# Reading a Binder Interface, One Mutation at a Time

The target is Protein unc-13-like protein C from Acropora, a coral; the stretch used here may be a single domain. The binder is a 65-residue minibinder.

Target sequence: MASSKNAKLETEIDALKVRFLEEQEKVIALENYSRRENLRFMNVPEQEGENCANFIYDIIENELNIDVENLQFHAIHRVGKRRSSDETSKAYPRPIIARFLCREDRDSVLKAKGRLRNSSQHKNVYITQDYAKAIQMVRKVLIKAMFLARKKGMKAKVVDRNLVVNNNVYNVGNIPDNLKESSTLNSNSS

Starting design: MPKNFEEFLDEIRKVLKKNFEKAFDLLLDFIDYFKEKFKENGLDFDDDDTDYLEDMFFAIMEELL

Here is the predicted structure of the unmutated complex.
Amino acid sequence: MASSKNAKLETEIDALKVRFLEEQEKVIALENYSRRENLRFMNVPEQEGENCANFIYDIIENELNIDVENLQFHAIHRVGKRRSSDETSKAYPRPIIARFLCREDRDSVLKAKGRLRNSSQHKNVYITQDYAKAIQMVRKVLIKAMFLARKKGMKAKVVDRNLVVNNNVYNVGNIPDNLKESSTLNSNSS
Amino acid sequence: MPKNFEEFLDEIRKVLKKNFEKAFDLLLDFIDYFKEKFKENGLDFDDDDTDYLEDMFFAIMEELL
């Protein structure tokens, strides 16, 4: 009687876990979609009284050679808490998030980001897509699998959240075991 | 000088823990190094490949910081 009730409860817990994961996936997809208008500007030194918008316009115009006359943003700001002690003034600078008003402008800046490597002052500044953390973690797994496939002589790419290997398409849930970082499933006991 | 992608990841982790500014310099050197290695072997190293290396670097950095 008690053992049968425990089995029923475990089944119900498993069903709730599945539903929770489904709702989490919906939330993650909505979050990532809302971030598609954003770019992250990485490794920009923080200064007291800084104007992040002025810096972003300067980079885009003078380093990327993009006309900024009609370029508009919903928001430009540092992310995260501004809590650094005087002893850690050399802490890694918080990213600047720029939310573009127009996706075409955002895409143009992203395409031109490689021009920063020619900068005398800003060659260590990076412009990256603003992926939701869960998506970033998925992409990390997929990119590792892609390079392992390439090491084995396969043709591989990561496109968004998919791994393409020799024209086969995978996601994080069905990557072939021989393309995973750990090979414990393929290991014999000797 | 890392010989492969796994050594690249290991080196980046080590340097990020000590000095993130040196890690960015290392990232630039690695991108240039892999571009040259691909060119020597008759392979393309396009913007997607640069993006992959950068994406991994920042993913590791956010893990550690």
């Amino acid at each position: 009687m008690a053992s049968s009730k425990n089995a029923k409860l475990e089944t119900e817990i498993d069903a709730l876990k599945v539903r929770f994961l489904e709702e989490q996936e919906k939330v993650i997809a909505l979050e990532n979609y809302s971030r598609r208008e954003n770019l992250r500007f990485m490794n920009v030194p923080e200064q007291e009284g800084e104007n992040c918008a002025n810096f972003i316009y300067d980079i885009i115009e003078n380093e990327l050679n993009i006309d900024v006359e009609n370029l508009q943003f919903h928001a430009i700001h540092r992310v995260g808490k501004r809590r650094s002690s005087d002893e850690t003034s050399k802490a890694y600078p918080r990213p600047i998030i720029a939310r573009f008003l127009c996706r075409e402008d955002r895409d143009s800046v992203l395409k031109a980001k490689g021009r920063l490597r020619n900068s005398s002052q800003h060659k260590n500044v990076y412009i990256t897509q603003d992926y939701a953390k869960a998506i970033q973690m998925v992409r990390k797994v997929l990119i590792k699998a892609m390079f392992l496939a390439r090491k084995k002589g396969m043709k591989a790419k990561v496109v968004d959240r998919n791994l393409v290997v020799n024209n086969n398409v995978y996601n994080v849930g069905n990557i072939p075991d021989n393309l995973k970082e750990s090979s414990t499933l393929n290991s014999n006991s000797s | 000088m890392p010989k492969n992608f796994e050594e690249f990841l290991d080196e980046i982790r080590k340097v990020l823990k000590k000095n993130f500014e040196k890690a960015f310099d290392l990232l630039l050197d690695f991108i240039d190094y892999f571009k040259e290695k691909f060119k020597e072997n008759g392979l393309d190293f396009d913007d997607d490949d640069t993006d992959y290396l950068e994406d991994m670097f920042f993913a590791i950095m956010e893990e550690l910081l």

Both the structures and the verdicts on binding are computed, not measured: each verdict reflects how a structure prediction model rates the interface.

## How the starting design sits

The binder is a bundle of three helices. In helix 1, Phe5 and Leu9 rest on the target's Lys144, and Phe5 also meets Phe147. In helix 2, Phe20 and Phe24 reach the target's Tyr92, and Phe24 also touches Tyr126. Helix 3 carries most of the interface. Its acids pair with target bases, among them Lys113, Arg139, Lys140 and Arg150, while Tyr52, Met56 and Phe58 supply nonpolar contact. The target therefore offers a strongly basic surface broken by greasy and aromatic spots.

Each trial below changes the running best, which at first is this design.

## The aromatic edge and Arg40

Trial 1 applies p.Phe24Leu and p.Phe58Tyr. With both in place, contact with the target should weaken greatly, so the running best stays. In it, binder Phe24 lies against target Asn43, Tyr92 and Tyr126, and Phe58 against Met42, Tyr126 and Thr128. The model finds no trustworthy placement for the variant, so its new contacts cannot be read. One possible reason is that leucine at 24 gives up an aromatic ring beside two target tyrosines.

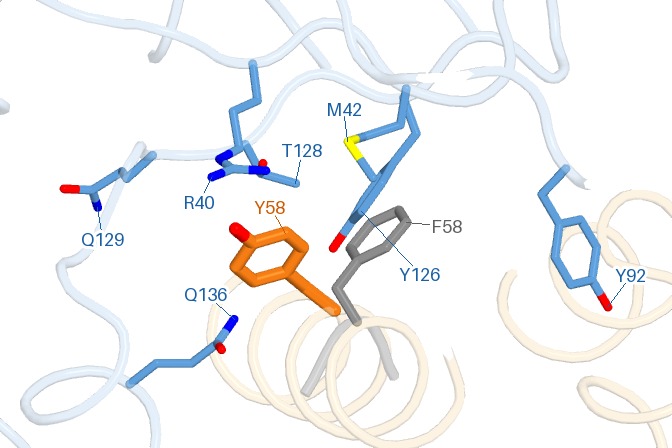
p.Phe58Tyr, with the old side chain in gray, the new one in orange and target residues including Arg40, Met42, Tyr126 and Gln136 in blue. Dashes in these pictures mark polar contacts in a single prediction; a bond that most other predictions lack is treated as absent in the text.

Trial 2 applies p.Phe24Tyr and p.Glu62Leu. Versus the running best, this variant is probably the stronger binder, and both mutations are carried forward. Glu62 had a salt bridge with target Arg40 and a hydrogen bond to Gln136. Leu62 instead lies along Arg40, Met42 and Pro95, where a nonpolar side chain plausibly suits the methionine and proline. Tyr24 holds no steady contact. The binder also moves a little, bringing Phe5 to Ile143 while Tyr52 leaves Phe147. The two mutations are not separated, so neither earns the credit alone.

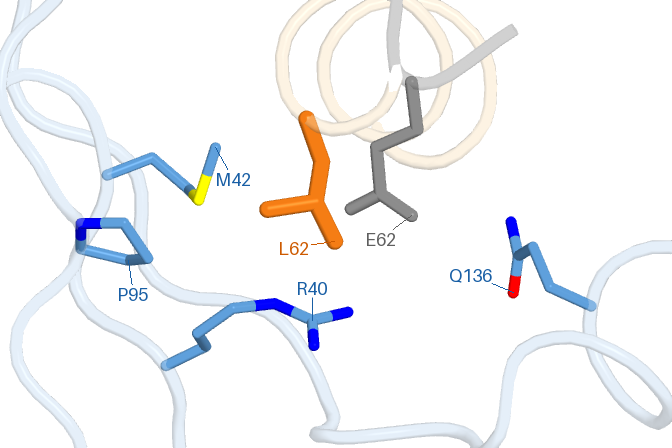
p.Glu62Leu, with target residues Arg40, Met42, Pro95 and Gln136.

## The basic helical face

Trial 3 applies p.Asp55Glu and p.Met56Leu. Log: the double mutant vs the running best -> predicted worse. Neither is kept. The local contacts do not explain this. Glu55 gains a salt bridge with target Arg139 and a hydrogen bond to Gln136, where Asp55 made only slight contact, and Leu56 keeps Met56's neighbors, Lys140 and Ile143. Elsewhere, a small shift costs Phe5 its contact with Ile143 and Leu9 its contact with Lys140.

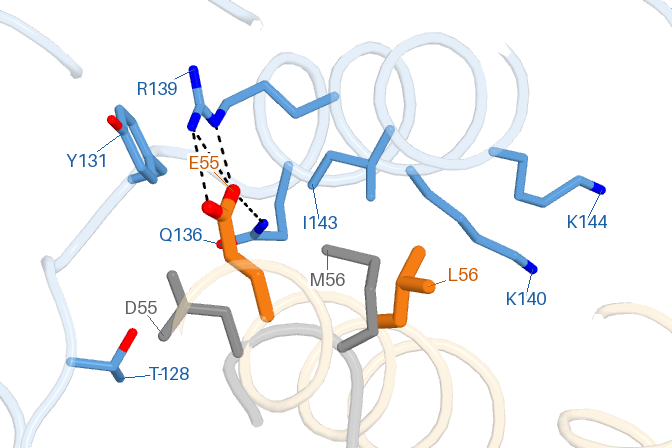
p.Asp55Glu and p.Met56Leu, with target residues including Gln136, Arg139, Lys140 and Ile143.

Trial 4 applies p.Phe5Ala, p.Leu16Thr and p.Asp49Thr. With all three, contact with the target should weaken greatly, and the running best stands. Before the change, Phe5 covers target Ile143, Lys144 and Phe147, Leu16 touches Tyr92, and Asp49 forms a salt bridge with Arg150. Afterwards no placement is reliable enough to describe. Alanine is far smaller than phenylalanine, so lost nonpolar cover at position 5 may contribute.

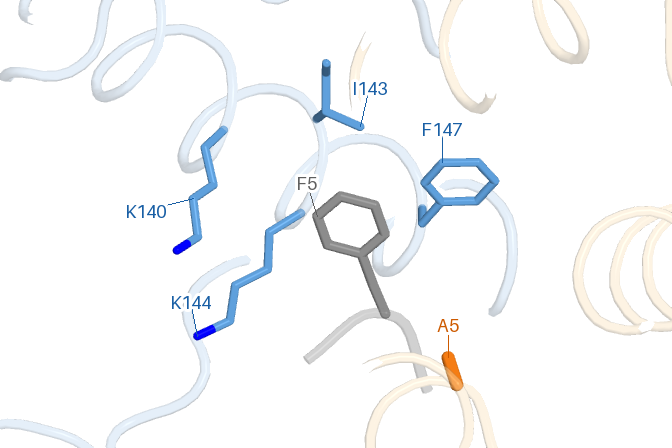
p.Phe5Ala, laid onto the earlier design's pose, with target residues Lys140, Ile143, Lys144 and Phe147.

Trial 5 applies p.Asp44Leu, p.Glu54Lys and p.Ala59Gly. Versus the running best, the triple mutant is probably a much weaker binder, and none of it is retained. Lys54 still touches target Tyr126 but now sits near Arg117, and two positive charges repel, which may be part of the trouble. Gly59 has only a light touch on Gln136 and Lys140, and Leu44 holds nothing steadily. Phe5 also loses Ile143.

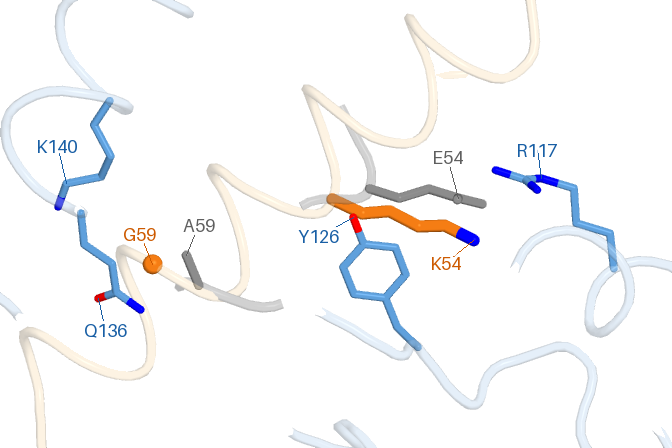
p.Glu54Lys and p.Ala59Gly, with target residues Arg117, Tyr126, Gln136 and Lys140.

## Helix 3 and its neighbors

Trial 6 applies p.Phe20Leu, p.Ala59Arg and p.Leu62Glu. Log: the triple mutant vs the running best -> predicted much worse. The running best is unchanged. The model places this binder differently. Leu20 moves from target Asn43 and Tyr92 to Phe147, and Glu62 leaves Arg40, Met42 and Pro95 for a faint contact with Arg139. Arg59 lands near Lys113, a clash of like charges that may count against it.

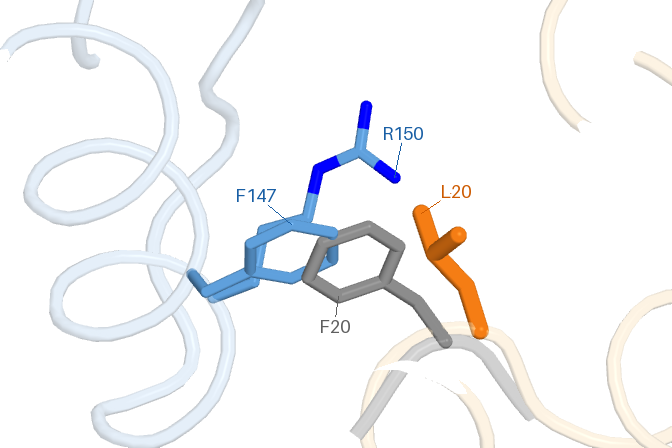
p.Phe20Leu, the old binder laid onto the new pose, with target residues Phe147 and Arg150.

Trial 7 applies p.Leu53Ile, p.Glu54Lys and p.Leu62Asp. With these in place, contact with the target should weaken, so all three are dropped. Ile53 keeps Leu53's contact with target Phe147, and Lys54 still touches Tyr126. Asp62 gains a salt bridge with Arg40 and a hydrogen bond to Tyr92, but gives up Leu62's nonpolar contact with Met42 and Pro95. That exchange may be a poor one here, though the other mutations and a small shift of the binder cloud the case.

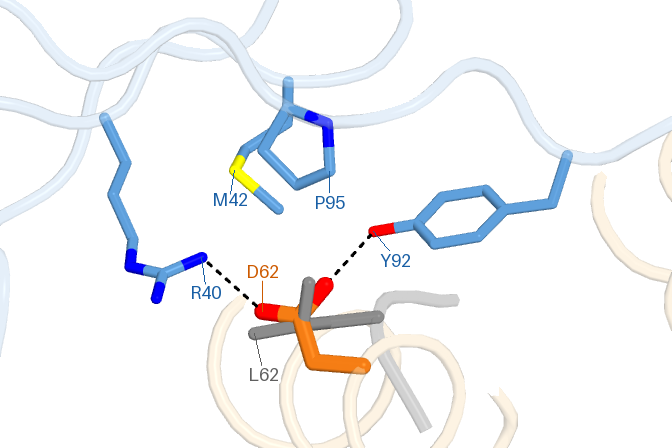
p.Leu62Asp, with target residues Arg40, Met42, Tyr92 and Pro95.

Trial 8 applies p.Phe38Val and p.Tyr52Trp. Versus the running best, the double mutant is probably a much weaker binder, and the running best holds. Tyr52 had rested on target Ile143, Met146 and Val158, with a hydrogen bond to the backbone of Val158. In a quite different placement, Trp52 meets Val79, Tyr92, Arg94 and Pro95. Val38 loses Phe38's contacts with Phe147 and Arg150. Tryptophan's greater bulk may not fit the old site.

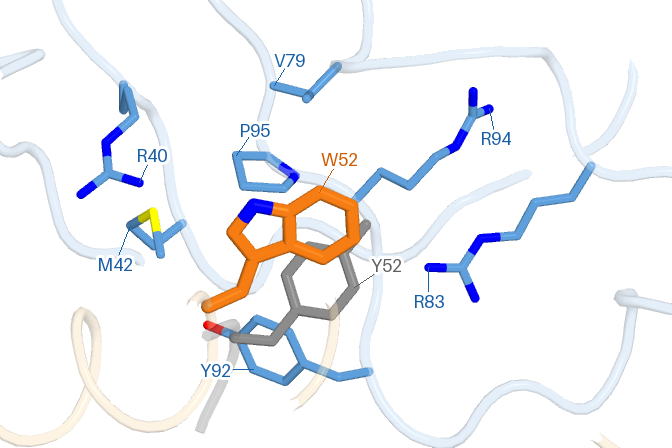
p.Tyr52Trp, the old binder laid onto the new pose, with target residues including Val79, Tyr92, Arg94 and Pro95.

Trial 9 applies p.Thr50Ile, p.Glu54Asp and p.Leu65Ala. Log: the triple mutant vs the running best -> predicted much worse. Nothing carries over. Thr50 had no steady partner, Glu54 only brushed target Tyr126, and Leu65 rested on Tyr92 and Pro95. The model cannot place the variant with confidence, and these modest starting contacts do not explain so large a drop.

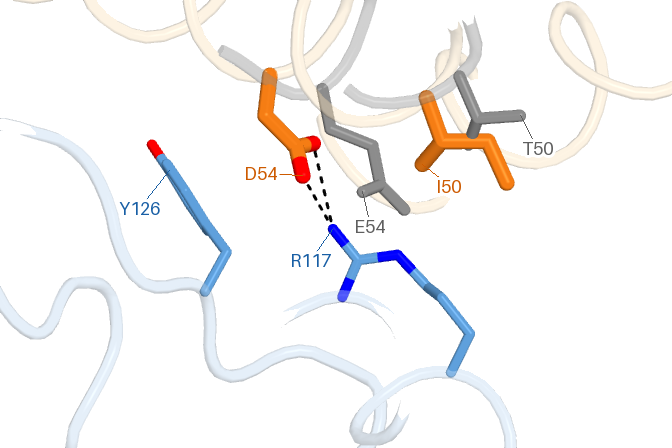
p.Thr50Ile and p.Glu54Asp, with target residues Arg117 and Tyr126.

## The Phe147 pocket and the far end of helix 3

Trial 10 applies p.Phe38Tyr, p.Phe58Tyr and p.Met61Pro. Together they should weaken contact with the target greatly, and the running best remains. Phe38 had touched target Phe147 and Arg150, Phe58 had touched Met42 and Tyr126, and Met61 had touched Asn43 and Tyr92. No dependable new arrangement emerges. Proline disrupts helices, and position 61 lies in one, so that is a plausible contributor.

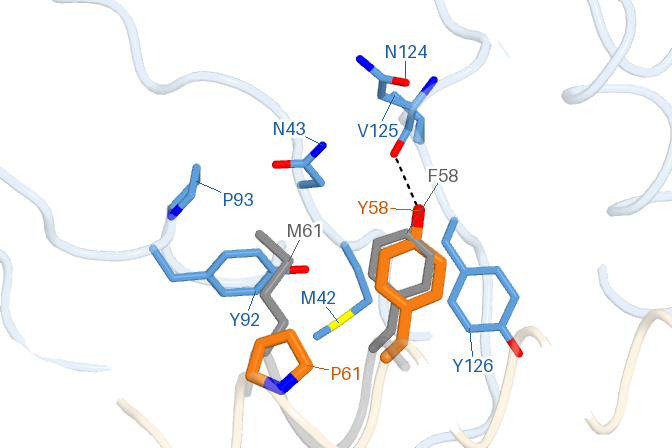
p.Phe58Tyr and p.Met61Pro, with target residues including Met42, Asn43, Tyr92 and Tyr126.

Trial 11 applies p.Phe5Val and p.Leu62Asp. Versus the running best, this variant is probably much the weaker binder, and neither mutation is adopted. Phe5 had covered target Ile143, Lys144 and Phe147, and Leu62 had lain on Arg40, Met42 and Pro95. The variant's own contacts are too uncertain to read. Valine is smaller than phenylalanine and may leave some of that surface uncovered.

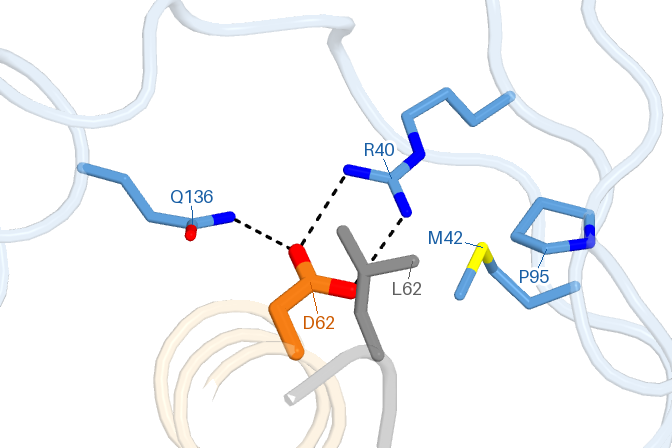
p.Leu62Asp, with target residues Arg40, Met42, Pro95 and Gln136.

Trial 12 applies p.Leu43Phe and p.Phe58His. Log: the double mutant vs the running best -> predicted much worse. The running best persists. Leu43 had touched target Arg150 and Gly153, and Phe58 had touched Met42 and Tyr126. Again the model commits to no clear placement. Histidine's smaller, more polar ring may cover Met42 and Tyr126 less well.

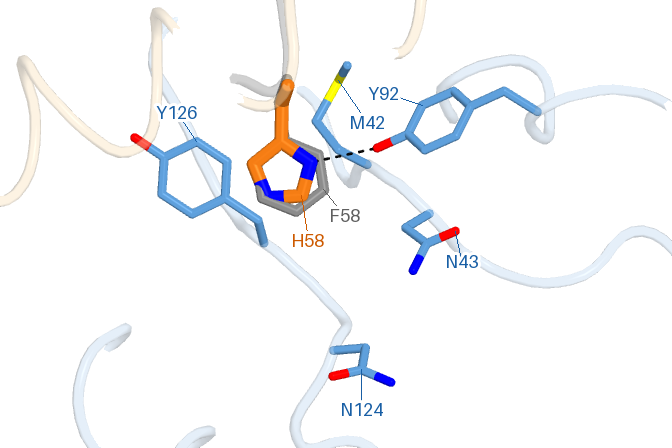
p.Phe58His, with target residues including Met42, Asn43, Tyr92 and Tyr126.

Trial 13 applies p.Phe38Tyr and p.Met56Lys. With both, contact with the target should weaken greatly, so both are set aside. Met56 had rested on target Lys140 and Ile143, and Phe38 on Phe147 and Arg150. The variant's placement is unreliable. A lysine at 56 would bring positive charge toward Lys140, a likely source of repulsion.

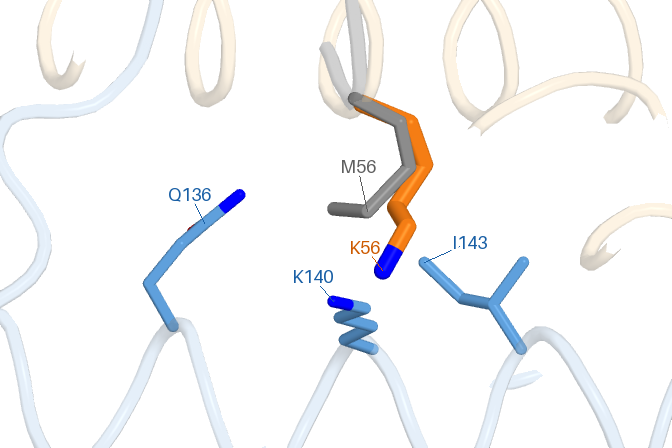
p.Met56Lys, laid onto the earlier design's pose, with target residues Gln136, Lys140 and Ile143.

## Charge pairs and the Val158 contact

Trial 14 applies p.Lys37Asp, p.Asp55Glu and p.Phe58Tyr. Versus the running best, the triple mutant is probably the stronger binder, and all three mutations are carried forward. Lys37 had no steady partner, whereas Asp37 forms a salt bridge with target Lys151. Glu55 pairs with Arg139 and hydrogen-bonds to Gln136. Tyr58 trades Tyr126 for Arg40 and Gln136, keeps Met42, and gains a hydrogen bond to Arg40. Added acid against a basic surface may help, even though Phe5 loses Ile143. Since p.Asp55Glu and p.Phe58Tyr also appear in weaker combinations, their company evidently matters.

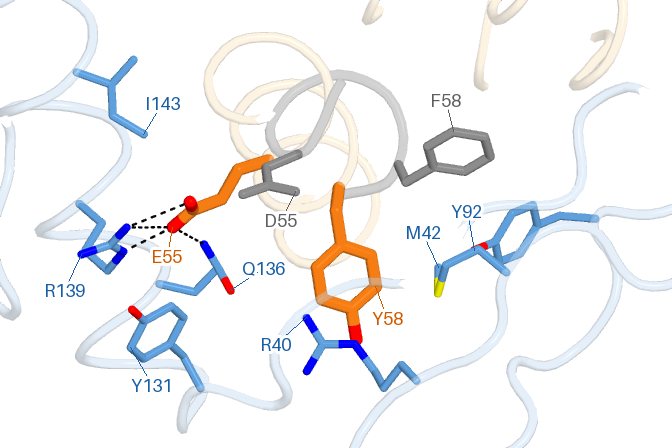
p.Asp55Glu and p.Phe58Tyr, with target residues including Arg40, Met42, Gln136 and Arg139.

Trial 15 applies p.Asp37Thr and p.Glu54Trp. Log: the double mutant vs the running best -> predicted much worse. Neither is kept. Thr37 loses the salt bridge with target Lys151. Trp54 still touches Tyr126 but loses Glu54's salt bridge with Arg117. Phe38 and Leu43 also lose contact with Lys151. Removing two acids from a basic surface is a reasonable suspect.

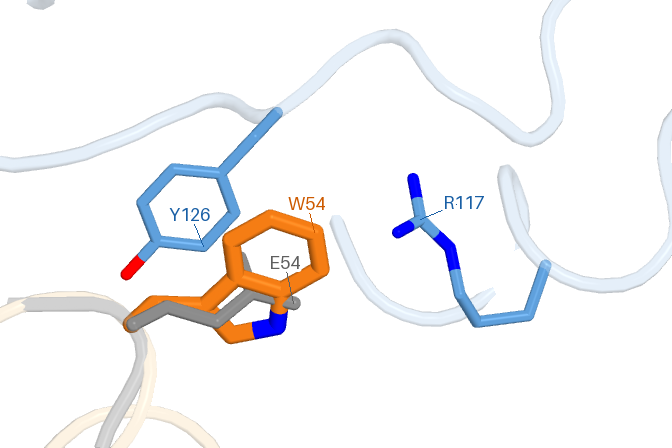
p.Glu54Trp, with target residues Arg117 and Tyr126.

Trial 16 applies p.Tyr52Lys and p.Leu65His. With both, contact with the target should persist about unchanged, and the running best is not replaced. Lys52 keeps target Ile143, Met146 and Phe147 but loses Val158 and sits near the like-charged Arg139. His65 gains contact with Tyr92, where Leu65 had nothing steady. These gains and losses may roughly offset each other.

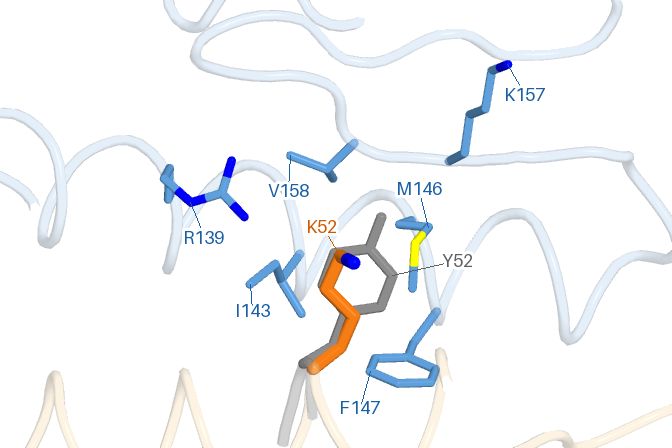
p.Tyr52Lys, with target residues including Arg139, Ile143, Met146 and Val158.

## The finished interface

The overall best is the design from trial 14. It differs from the start by p.Phe24Tyr, p.Lys37Asp, p.Asp55Glu, p.Phe58Tyr and p.Glu62Leu, and it is predicted to bind far better.

Final design: MPKNFEEFLDEIRKVLKKNFEKAYDLLLDFIDYFKEDFKENGLDFDDDDTDYLEEMFYAIMLELL

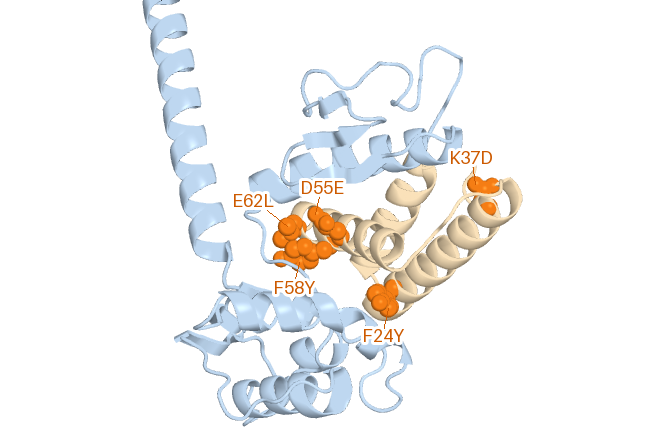
The whole final complex, with the target in pale blue, the binder in pale orange and the side chains that differ from the start as orange spheres.

## What this target wants from a binder

The predictions favor acids facing the target's basic residues. In the final model, Asp37 pairs with Lys151, Asp49 with Arg150, Asp51 with Lys113 and Arg117, Glu54 with Arg117, Glu55 with Arg139, and Glu63 with Lys140. Every trial that replaces Glu54 is predicted weaker, though always alongside other mutations.

They also favor nonpolar side chains between those charges. Phe5 covers Lys144 and Phe147, and both smaller replacements fall in weaker variants. Leu62 appears in both improved designs, while acids there appear only in weaker ones. In the final model it lies against Lys133, Gln136 and Met137. Met56 and Phe38 also look worth keeping, with the same caution about combined mutations.

Aromatic residues suit positions 24 and 58, where tyrosine serves in the final design. Position 52 is less strict: lysine is tolerated there in one pairing, while tryptophan accompanies a large predicted loss.

The predictions advise against added positive charge near Arg117, Lys113 or Lys140, and against proline within helix 3. Because every trial combines mutations, these are leanings rather than rules, and whether any of these designs truly binds remains unknown.